The binder covers a stretch of beta strands and flanking loops on an Immunity protein 63 domain-containing protein from Pseudomonadota. This surface mixes exposed aromatic and aliphatic side chains with charged ones. The binder is a 117-residue nanobody, numbered sequentially along its chain and not by an antibody scheme. Every structure and outcome here is a computational prediction, with no experiment behind it.

Target sequence: MTKIVQAVNAMISNPDKIKSVVPNGQEFFFIYKDKYKWSILKNEQEDYLLFYYAESMDLDEIINLSNSNWQHLNFIKYAVSEIRTREAAESFSELYTVVSEKAYGIDEMFKDIIADMDEDLPF

Starting design, the first lead: QVQLVESGGGLVQAGGSLRLSCAASGINLGKSIFAWYRQDPGKQRALVARISNNGIINYDDSVKGRFTISRDNAKNTVHLQMNSLKPEDTAVYYCNAYDLVNDKDYWGQGTQVTVSS

Co-folded model of the target and the binder:
């Protein structure tokens, strides 16, 4: 199992450390452990791509550079199609789901709705 | 939906200069690699200059020191400044973009450069 797949599995297992999720088109930008800046997307060929940004700039600045192409942007690209393992496909797809659901507040929405079941219980 | 439109070609005397421009649209420019290629009659396209998403530039040895590739941040354009032109620089020049998100190459229509002696 490659180091990137191990890192992705760690992020999936620690979703509370995935913060500052910002959607930008088909791409989701996020910060892991308040330090590591990432983006994840699913491209036109149904491939999952993960980008790591080793820049010192803030996530908002990285997003602005990606959209405007005003300056050169440094990143490392990881693609399931290049790793070519089932483990990478499963892990990247799961991370995409976790990050996208955080972007739209899905987990908080479910928690709020499901709490209505406790209100109906006698005790 | 991706479009690459070249301009700036033409006829010039040896020792002269031309500036080629490539206007790009419908592509993520921050996650793309841009290049200029040339094509001689009956031959395959050959790399002239490349500028990566991180600003790393590569030139063919035959144009090094004479040609300069650059980006124009305000206009979403890529340029090739061609100085000290020689008759052997005569070719059709193509703008190329490699989209790192979708792993696709896109090509412009080509622009003719003719250098007379």
């Amino acid at each position: 199992m490659t180091k990137i797949v191990q890192a992705v599995n760690a992020m999936i297992s620690n979703p509370d450390k995935i913060k500052s999720v910002v959607p930008n088109g088909q791409e989701f930008f996020f910060i892991y452990k308040d330090k590591y800046k990432w983006s994840i997307l699913k491209n036109e060929q149904e491939d999952y791509l993960l980008f790591y940004y080793a820049e010192s700039m803030d996530l908002d600045e990285i997003i602005n550079l990606s959209n405007s192409n005003w300056q050169h942007l440094n990143f490392i690209k990881y693609a399931v199609s290049e790793i070519r393992t089932r483990e990478a496909a499963e892990s990247f797809s799961e991370l995409y789901t976790v990050v996208s659901e955080k972007a739209y507040g899905i987990d908080e929405m479910f928690k709020d709705i499901i709490a209505d079941m406790d209100e109906d219980l006698p005790f | 939906q991706v479009q690459l439109v070249e301009s700036g070609g033409g006829l010039v005397q040896a020792g002269g200069s031309l500036r080629l421009s490539c206007a790009a649209s419908g592509i993520n420019l921050g996650k793309s690699i841009f290049a200029w290629y040339r094509q001689d009659p009956g031959k395959q396209r050959a790399l002239v200059a490349r500028i990566s998403n991180n600003g790393i530039i590569n030139y063919d040895d035959s144009v090094k020191g004479r040609f300069t590739i650059s980006r124009d941040n305000a206009k979403n354009t890529v340029h090739l400044q061609m100085n000290s032109l020689k008759p052997e620089d005569t070719a059709v020049y193509y703008c190329n973009a490699y989209d790192l998100v979708n792993d696709k190459d896109y090509w412009g229509q080509g622009t003719q450069v003719t250098v007379s002696s």

Each candidate edits the current lead and is compared with it. All edits are to the binder.

Problem: In the binder, CDR1's Asn28 grazes target Ser66, CDR2's Ser52 grazes target His72, and CDR3's Leu100 rests on target Phe75 while its backbone hydrogen-bonds to target Lys77. Is the predicted effect of N28D, S52A and L100F on affinity positive, negative or null?

Solution: Negative. The candidate has no reliable pose. A bulkier ring may fit poorly beside target Phe75, but any of the edits could be responsible.

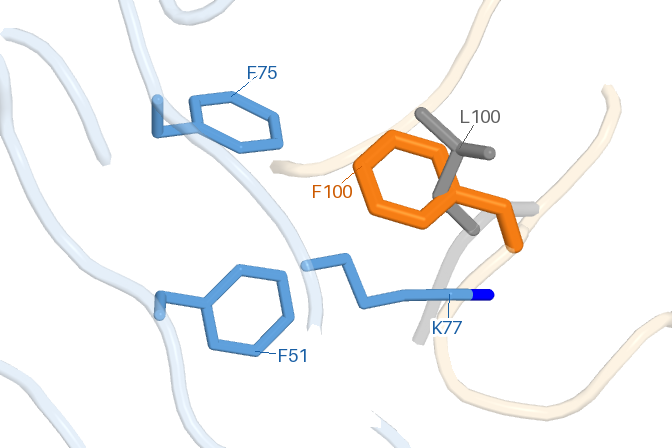
L100F beside target Phe51, Phe75 and Lys77, with the old side chain in gray, the new one in orange and target residues in blue. Each close-up shows one of several predicted models, with close polar atoms joined by dashes; the text counts only contacts that most of the models share.

Problem: Binder Gly30 in CDR1 skims target Ser66, Asn69, Leu73 and Phe75. Binder Val101 in CDR3 leans on target Leu41, with a backbone hydrogen bond to target Asn43. Are G30P and V101T predicted to improve binding, or to be a liability?

Solution: They improve predicted binding, and this becomes the current lead. Pro30 settles against target Ser66 and Trp70, while Thr101 keeps the backbone bond and now touches target Phe51. Proline probably adds nonpolar surface and stiffens the loop, though the credit may be shared.

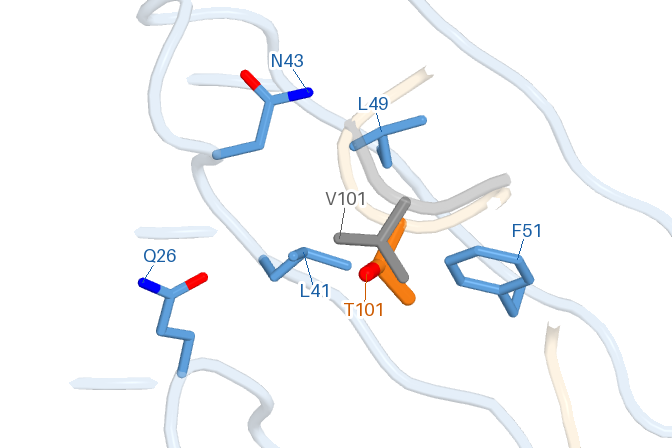
V101T among target Leu41, Asn43, Leu49 and Phe51.

Problem: Binder Asn28 now just reaches target Glu27, and binder Asn102 in CDR3 lies against target Glu44, hydrogen-bonding to its backbone. How would you characterise the modelled effect of N28D and N102S?

Solution: Strongly unfavourable: predicted binding suffers, and no dependable pose emerges. Aspartate could be repelled by target Glu27, and serine may be too short to reach Glu44.

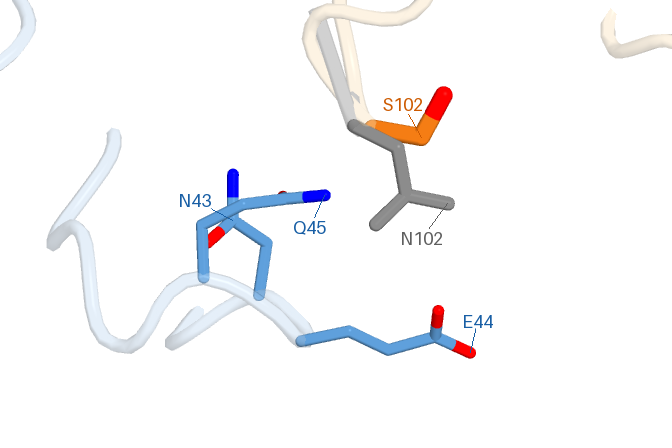
N102S near target Asn43, Glu44 and Gln45.

Problem: Binder Asn53 in CDR2 forms a backbone-to-backbone hydrogen bond with target Leu73 and sits against target Phe75. What is the expected affinity change for N53L?

Solution: A large predicted decrease, with no trustworthy pose. Leucine might seem a natural partner for phenylalanine, but this site also presents polar backbone, which probably suits a side chain that can hydrogen-bond.

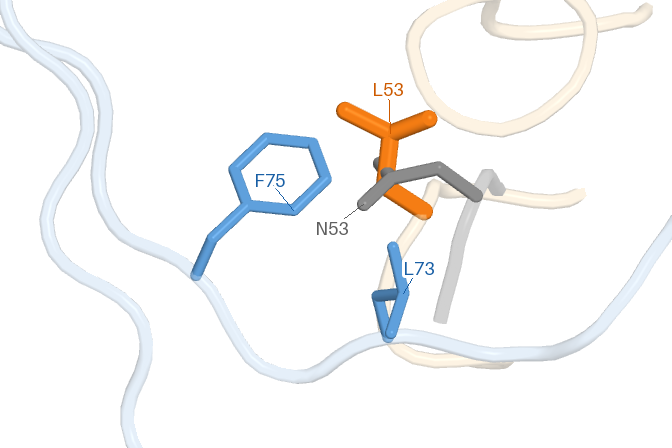
N53L next to target Leu73 and Phe75.

Problem: Binder Pro30 touches target Ser66 and Trp70, and binder Asn102 still holds target Glu44. Is the computed effect of P30G and N102D positive, negative or null?

Solution: Negative. Gly30 only brushes the target, and Asp102 trades the Glu44 contacts for a backbone hydrogen bond to target Gln45. Lost packing and an acid placed near another acid are both plausible costs.

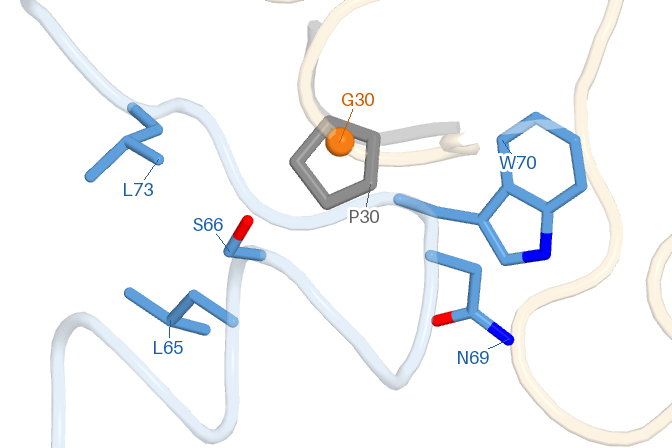
P30G alongside target Leu65, Ser66, Trp70 and Leu73.

Problem: Binder Asn54 in CDR2 hovers by target His72, Leu73 and Asn74, while binder Leu100 contacts target Phe75 and Lys77. In the model, do N54S and L100R help binding or hinder it?

Solution: They are a major predicted liability, leaving the pose uncertain. Arginine would bring positive charge close to target Lys77, a possible cause, although N54S may contribute.

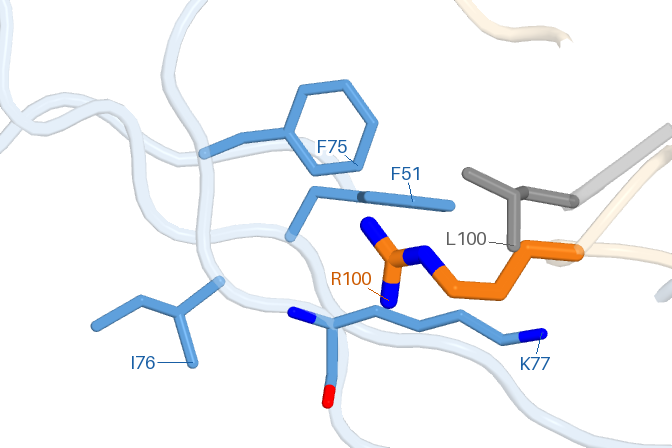
L100R, laid onto the earlier design's pose, near target Phe51, Phe75 and Lys77.

Problem: Binder Asp103 in CDR3 forms a salt bridge with target Lys77, close to the target's acidic Asp47 and Glu82. Binder Asn54 remains loosely beside target His72 to Asn74, and Asn102 against target Glu44. Characterise the predicted effect of N54T, N102V and D103E.

Solution: Unfavourable: modelled binding suffers. Thr54 stays peripheral, and Val102 gives up target Glu44 for a backbone bond to Gln45. Glu103 keeps the salt bridge and reaches target Asn43, Gln45, Asp47 and Leu49, but pressing its charge against Asp47 may offset those gains.

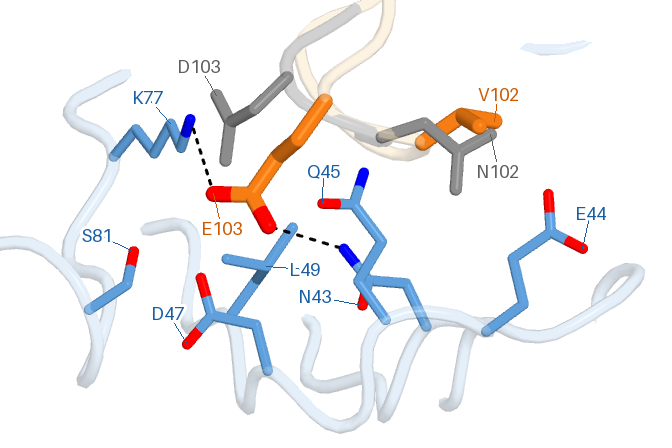
D103E and N102V with target Asn43, Glu44, Gln45, Asp47 and Lys77.

Problem: Binder Leu29 in CDR1 rests on target Trp70. Binder Asn53 engages target Leu73 and Phe75, with Asn54 lightly touching the same loop. What affinity change is expected from L29S, N53H and N54D?

Solution: A predicted increase, giving a new current lead. His53 keeps the backbone pairing and Phe75 contact and adds a hydrogen bond to the backbone of target Leu73. Ser29 has no lasting contact, Asp54 stays peripheral, and binder Pro30 now leans on target Leu65. Histidine's polar ring plausibly suits both backbone and aromatic neighbours, but its contribution is not isolated.

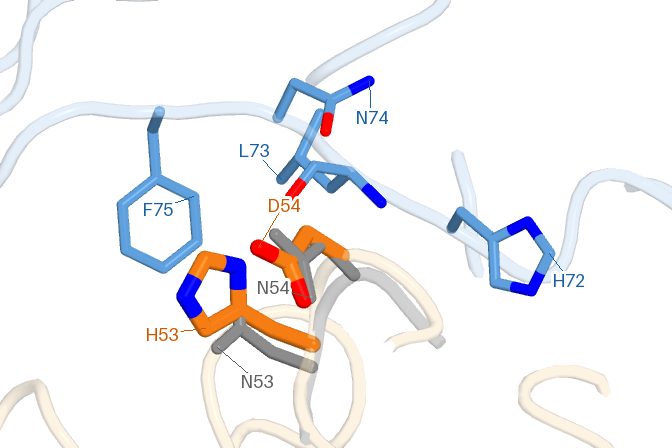
N53H and N54D along target His72, Leu73, Asn74 and Phe75.

Problem: Binder Pro30 sits on target Leu65, Ile57 in CDR2 makes no persistent contact, and Asp103 pairs with target Lys77. Is the predicted effect of P30R, I57T and D103N positive, negative or null?

Solution: Strongly negative. Arg30 keeps target Leu65 and hydrogen-bonds to the backbone of Ile63, while Thr57 remains out of contact. Asn103 reduces the salt bridge to a hydrogen bond, and binder Thr101 leaves target Phe51. Losing the charge pair and proline's rigidity may both matter.

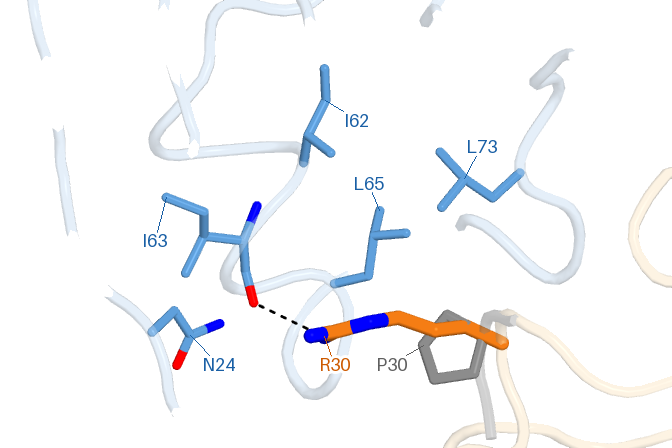
P30R near target Ile62, Ile63, Leu65 and Leu73.

Problem: In the current lead, binder Asn102 lies against target Glu44 without a hydrogen bond. Should N102Q improve modelled binding, or is it a liability?

Solution: It improves predicted binding and is carried into the current lead. Gln102 keeps the packing and hydrogen-bonds to target Gln26 and the backbone of Glu44. Binder Asn28 also gains a bond to target Glu27. The extra methylene probably brings the neutral amide within reach of its partners.

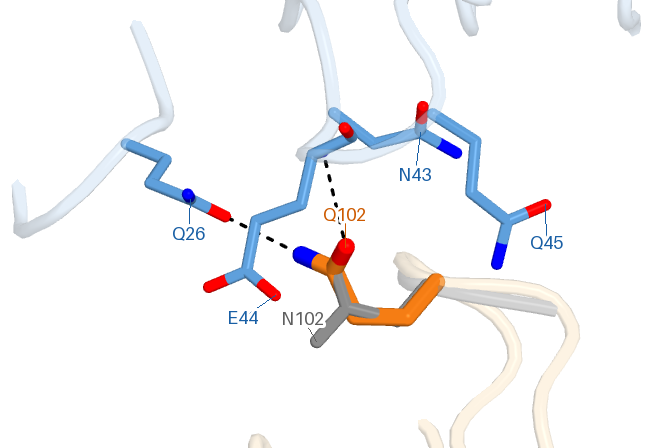
N102Q with target Gln26, Asn43, Glu44 and Gln45.

Problem: Binder Gly55 in CDR2 skims target His72, Leu100 nestles against target Phe75 and Lys77, and Gln102 links target Gln26 and Glu44. How do G55L, L100N and Q102L affect predicted binding?

Solution: Very unfavourably, and the model finds no convincing pose. The CDR3 edits put a polar group at a nonpolar contact and a hydrocarbon at a polar one, which may explain the result.

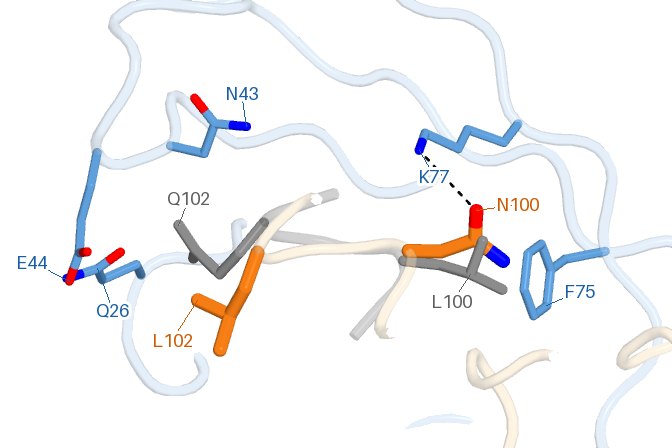
L100N and Q102L beside target Gln26, Glu44, Phe75 and Lys77.

Problem: Binder Asp54 makes only glancing contact with target His72, Leu73 and Asn74. What is the expected affinity change for D54L?

Solution: A large predicted decrease. Leu54 touches target Asn74, but binder His53 loses a hydrogen bond to the backbone of target Leu73. Aspartate may help shape the CDR2 turn, so even a residue with little contact can matter.

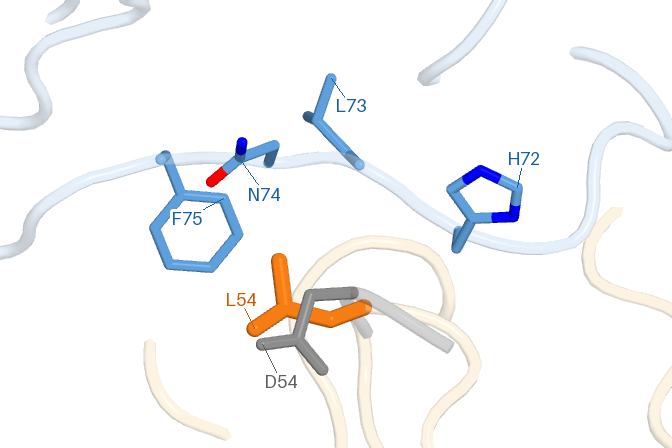
D54L by target His72, Leu73, Asn74 and Phe75.

Problem: Binder Gly55 grazes target His72, Asp103 pairs with target Lys77, and Lys104 in CDR3 grazes target Gln45. Is the computed effect of G55L, D103E and K104R positive, negative or null?

Solution: Negative. Leu55 adds little, Arg104 forms a salt bridge with target Glu44, and Glu103 retains target Lys77 and bonds to Asn43 and Ser81 while crowding Asp47. Meanwhile, binder Asn28, Pro30 and Lys31 lose contacts with target Glu27, Leu65 and Leu73, respectively. The gains in CDR3 seem to come at CDR1's expense.

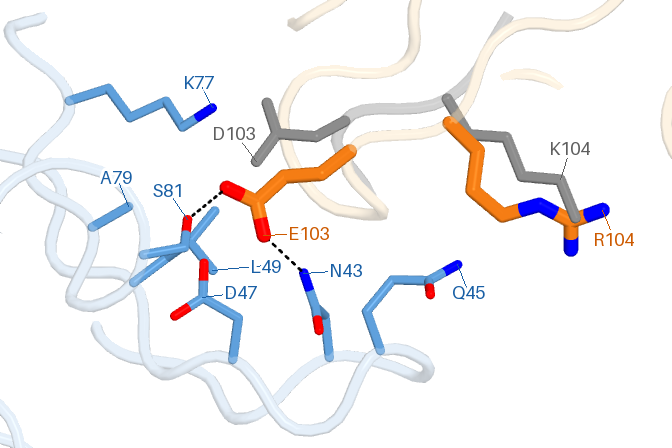
D103E and K104R among target Asn43, Gln45, Asp47, Lys77 and Ser81.

Problem: Binder Gln102 hydrogen-bonds to target Gln26 and Glu44, next to Asp103's bridge to target Lys77. Are Q102L and D103E predicted to be an improvement or a liability?

Solution: A liability in the model. Leu102 has only a backbone bond to target Gln45, and Glu103 again keeps target Lys77 but presses on Asp47. The same CDR1 contacts disappear, and new packing on target Trp70 apparently cannot compensate.

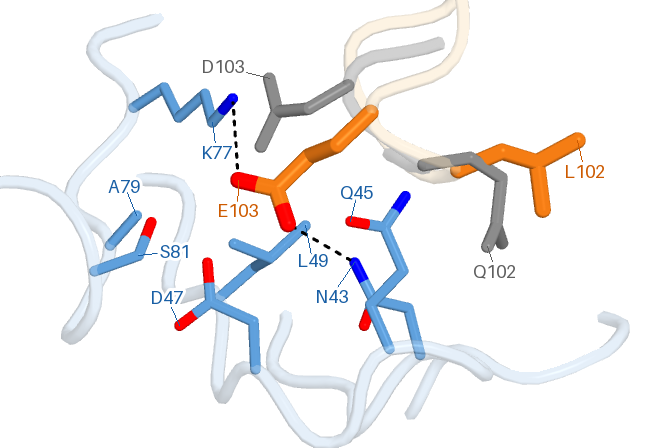
D103E and Q102L near target Asn43, Gln45, Asp47, Leu49 and Lys77.

Problem: Binder Gly55 sits at the edge of target His72, and Asp103 faces target Lys77. Characterise the modelled effect of G55L with D103E.

Solution: Unfavourable: predicted binding suffers. Leu55 packs against target His72 and Glu103 spreads across target Asn43, Asp47, Leu49, Lys77 and Ser81, but binder His53 loses its hydrogen bonds to target Leu73. The larger side chains may shift the binder out of register.

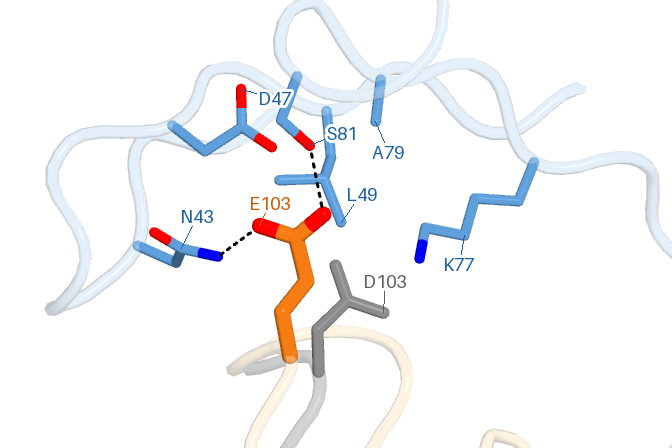
D103E with target Asn43, Asp47, Leu49, Lys77 and Ser81.

Problem: Binder Gly55 and Lys104 lightly touch target His72 and Gln45, respectively, while Leu100 lies on target Phe75 and Lys77. What affinity change is expected from G55L, L100N and K104R?

Solution: A large predicted decrease. Leu55 meets target His72, Arg104 meets Gln45, and Asn100 keeps leucine's partners while adding a hydrogen bond to Lys77. However, binder His53 again loses its bonds to target Leu73. That loss and a less hydrophobic position 100 are plausible causes.

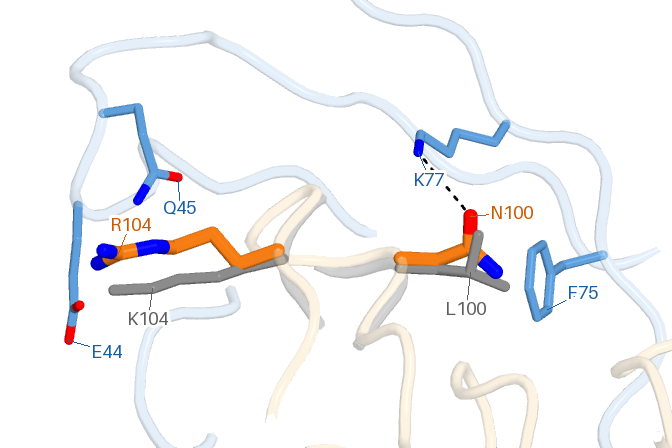
L100N and K104R beside target Glu44, Gln45, Phe75 and Lys77.

The best design is the N102Q candidate, which also carries L29S, G30P, N53H, N54D and V101T. It is predicted to be far better than the start, with moderate confidence in its interface.

Final design: QVQLVESGGGLVQAGGSLRLSCAASGINSPKSIFAWYRQDPGKQRALVARISHDGIINYDDSVKGRFTISRDNAKNTVHLQMNSLKPEDTAVYYCNAYDLTQDKDYWGQGTQVTVSS

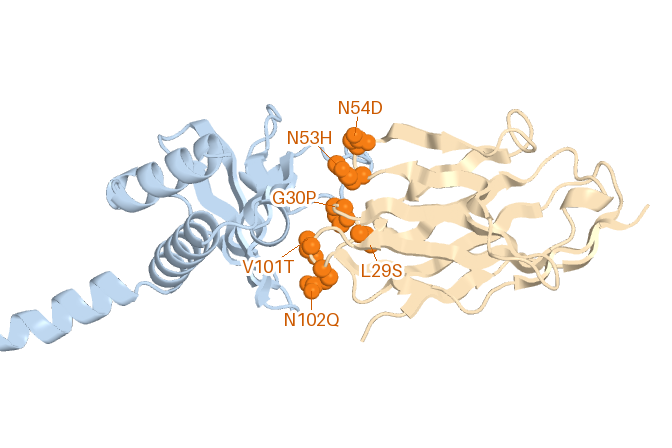
The whole final complex, with the target in pale blue, the binder in pale orange and side chains that differ from the start as orange spheres.

For this target, the predictions favor a binder gathered around target Phe75. In CDR1, binder Pro30 supplies compact packing on target Leu65. Binder Lys31, never edited, forms a salt bridge with target Glu27 and lies across Phe51, Tyr53, Leu73 and Phe75. In CDR2, they favor a polar ring at position 53 that pairs with the backbone of target Leu73, followed by aspartate and glycine. In CDR3, they favor leucine at 100 against target Phe75, threonine at 101 by Phe51, a long neutral amide at 102 for Gln26 and Glu44, and a short acid at 103 for Lys77.

The clearest things to avoid are leucine at binder position 53 or 54, each predicted to be very costly on its own. The evidence against an acid at 28, leucine at 55, glutamate at 103 or the replacements tried at 100 is less direct, because they came with other edits. Throughout, extra contacts count for little in the predictions when the backbone pairing with target Leu73 is lost.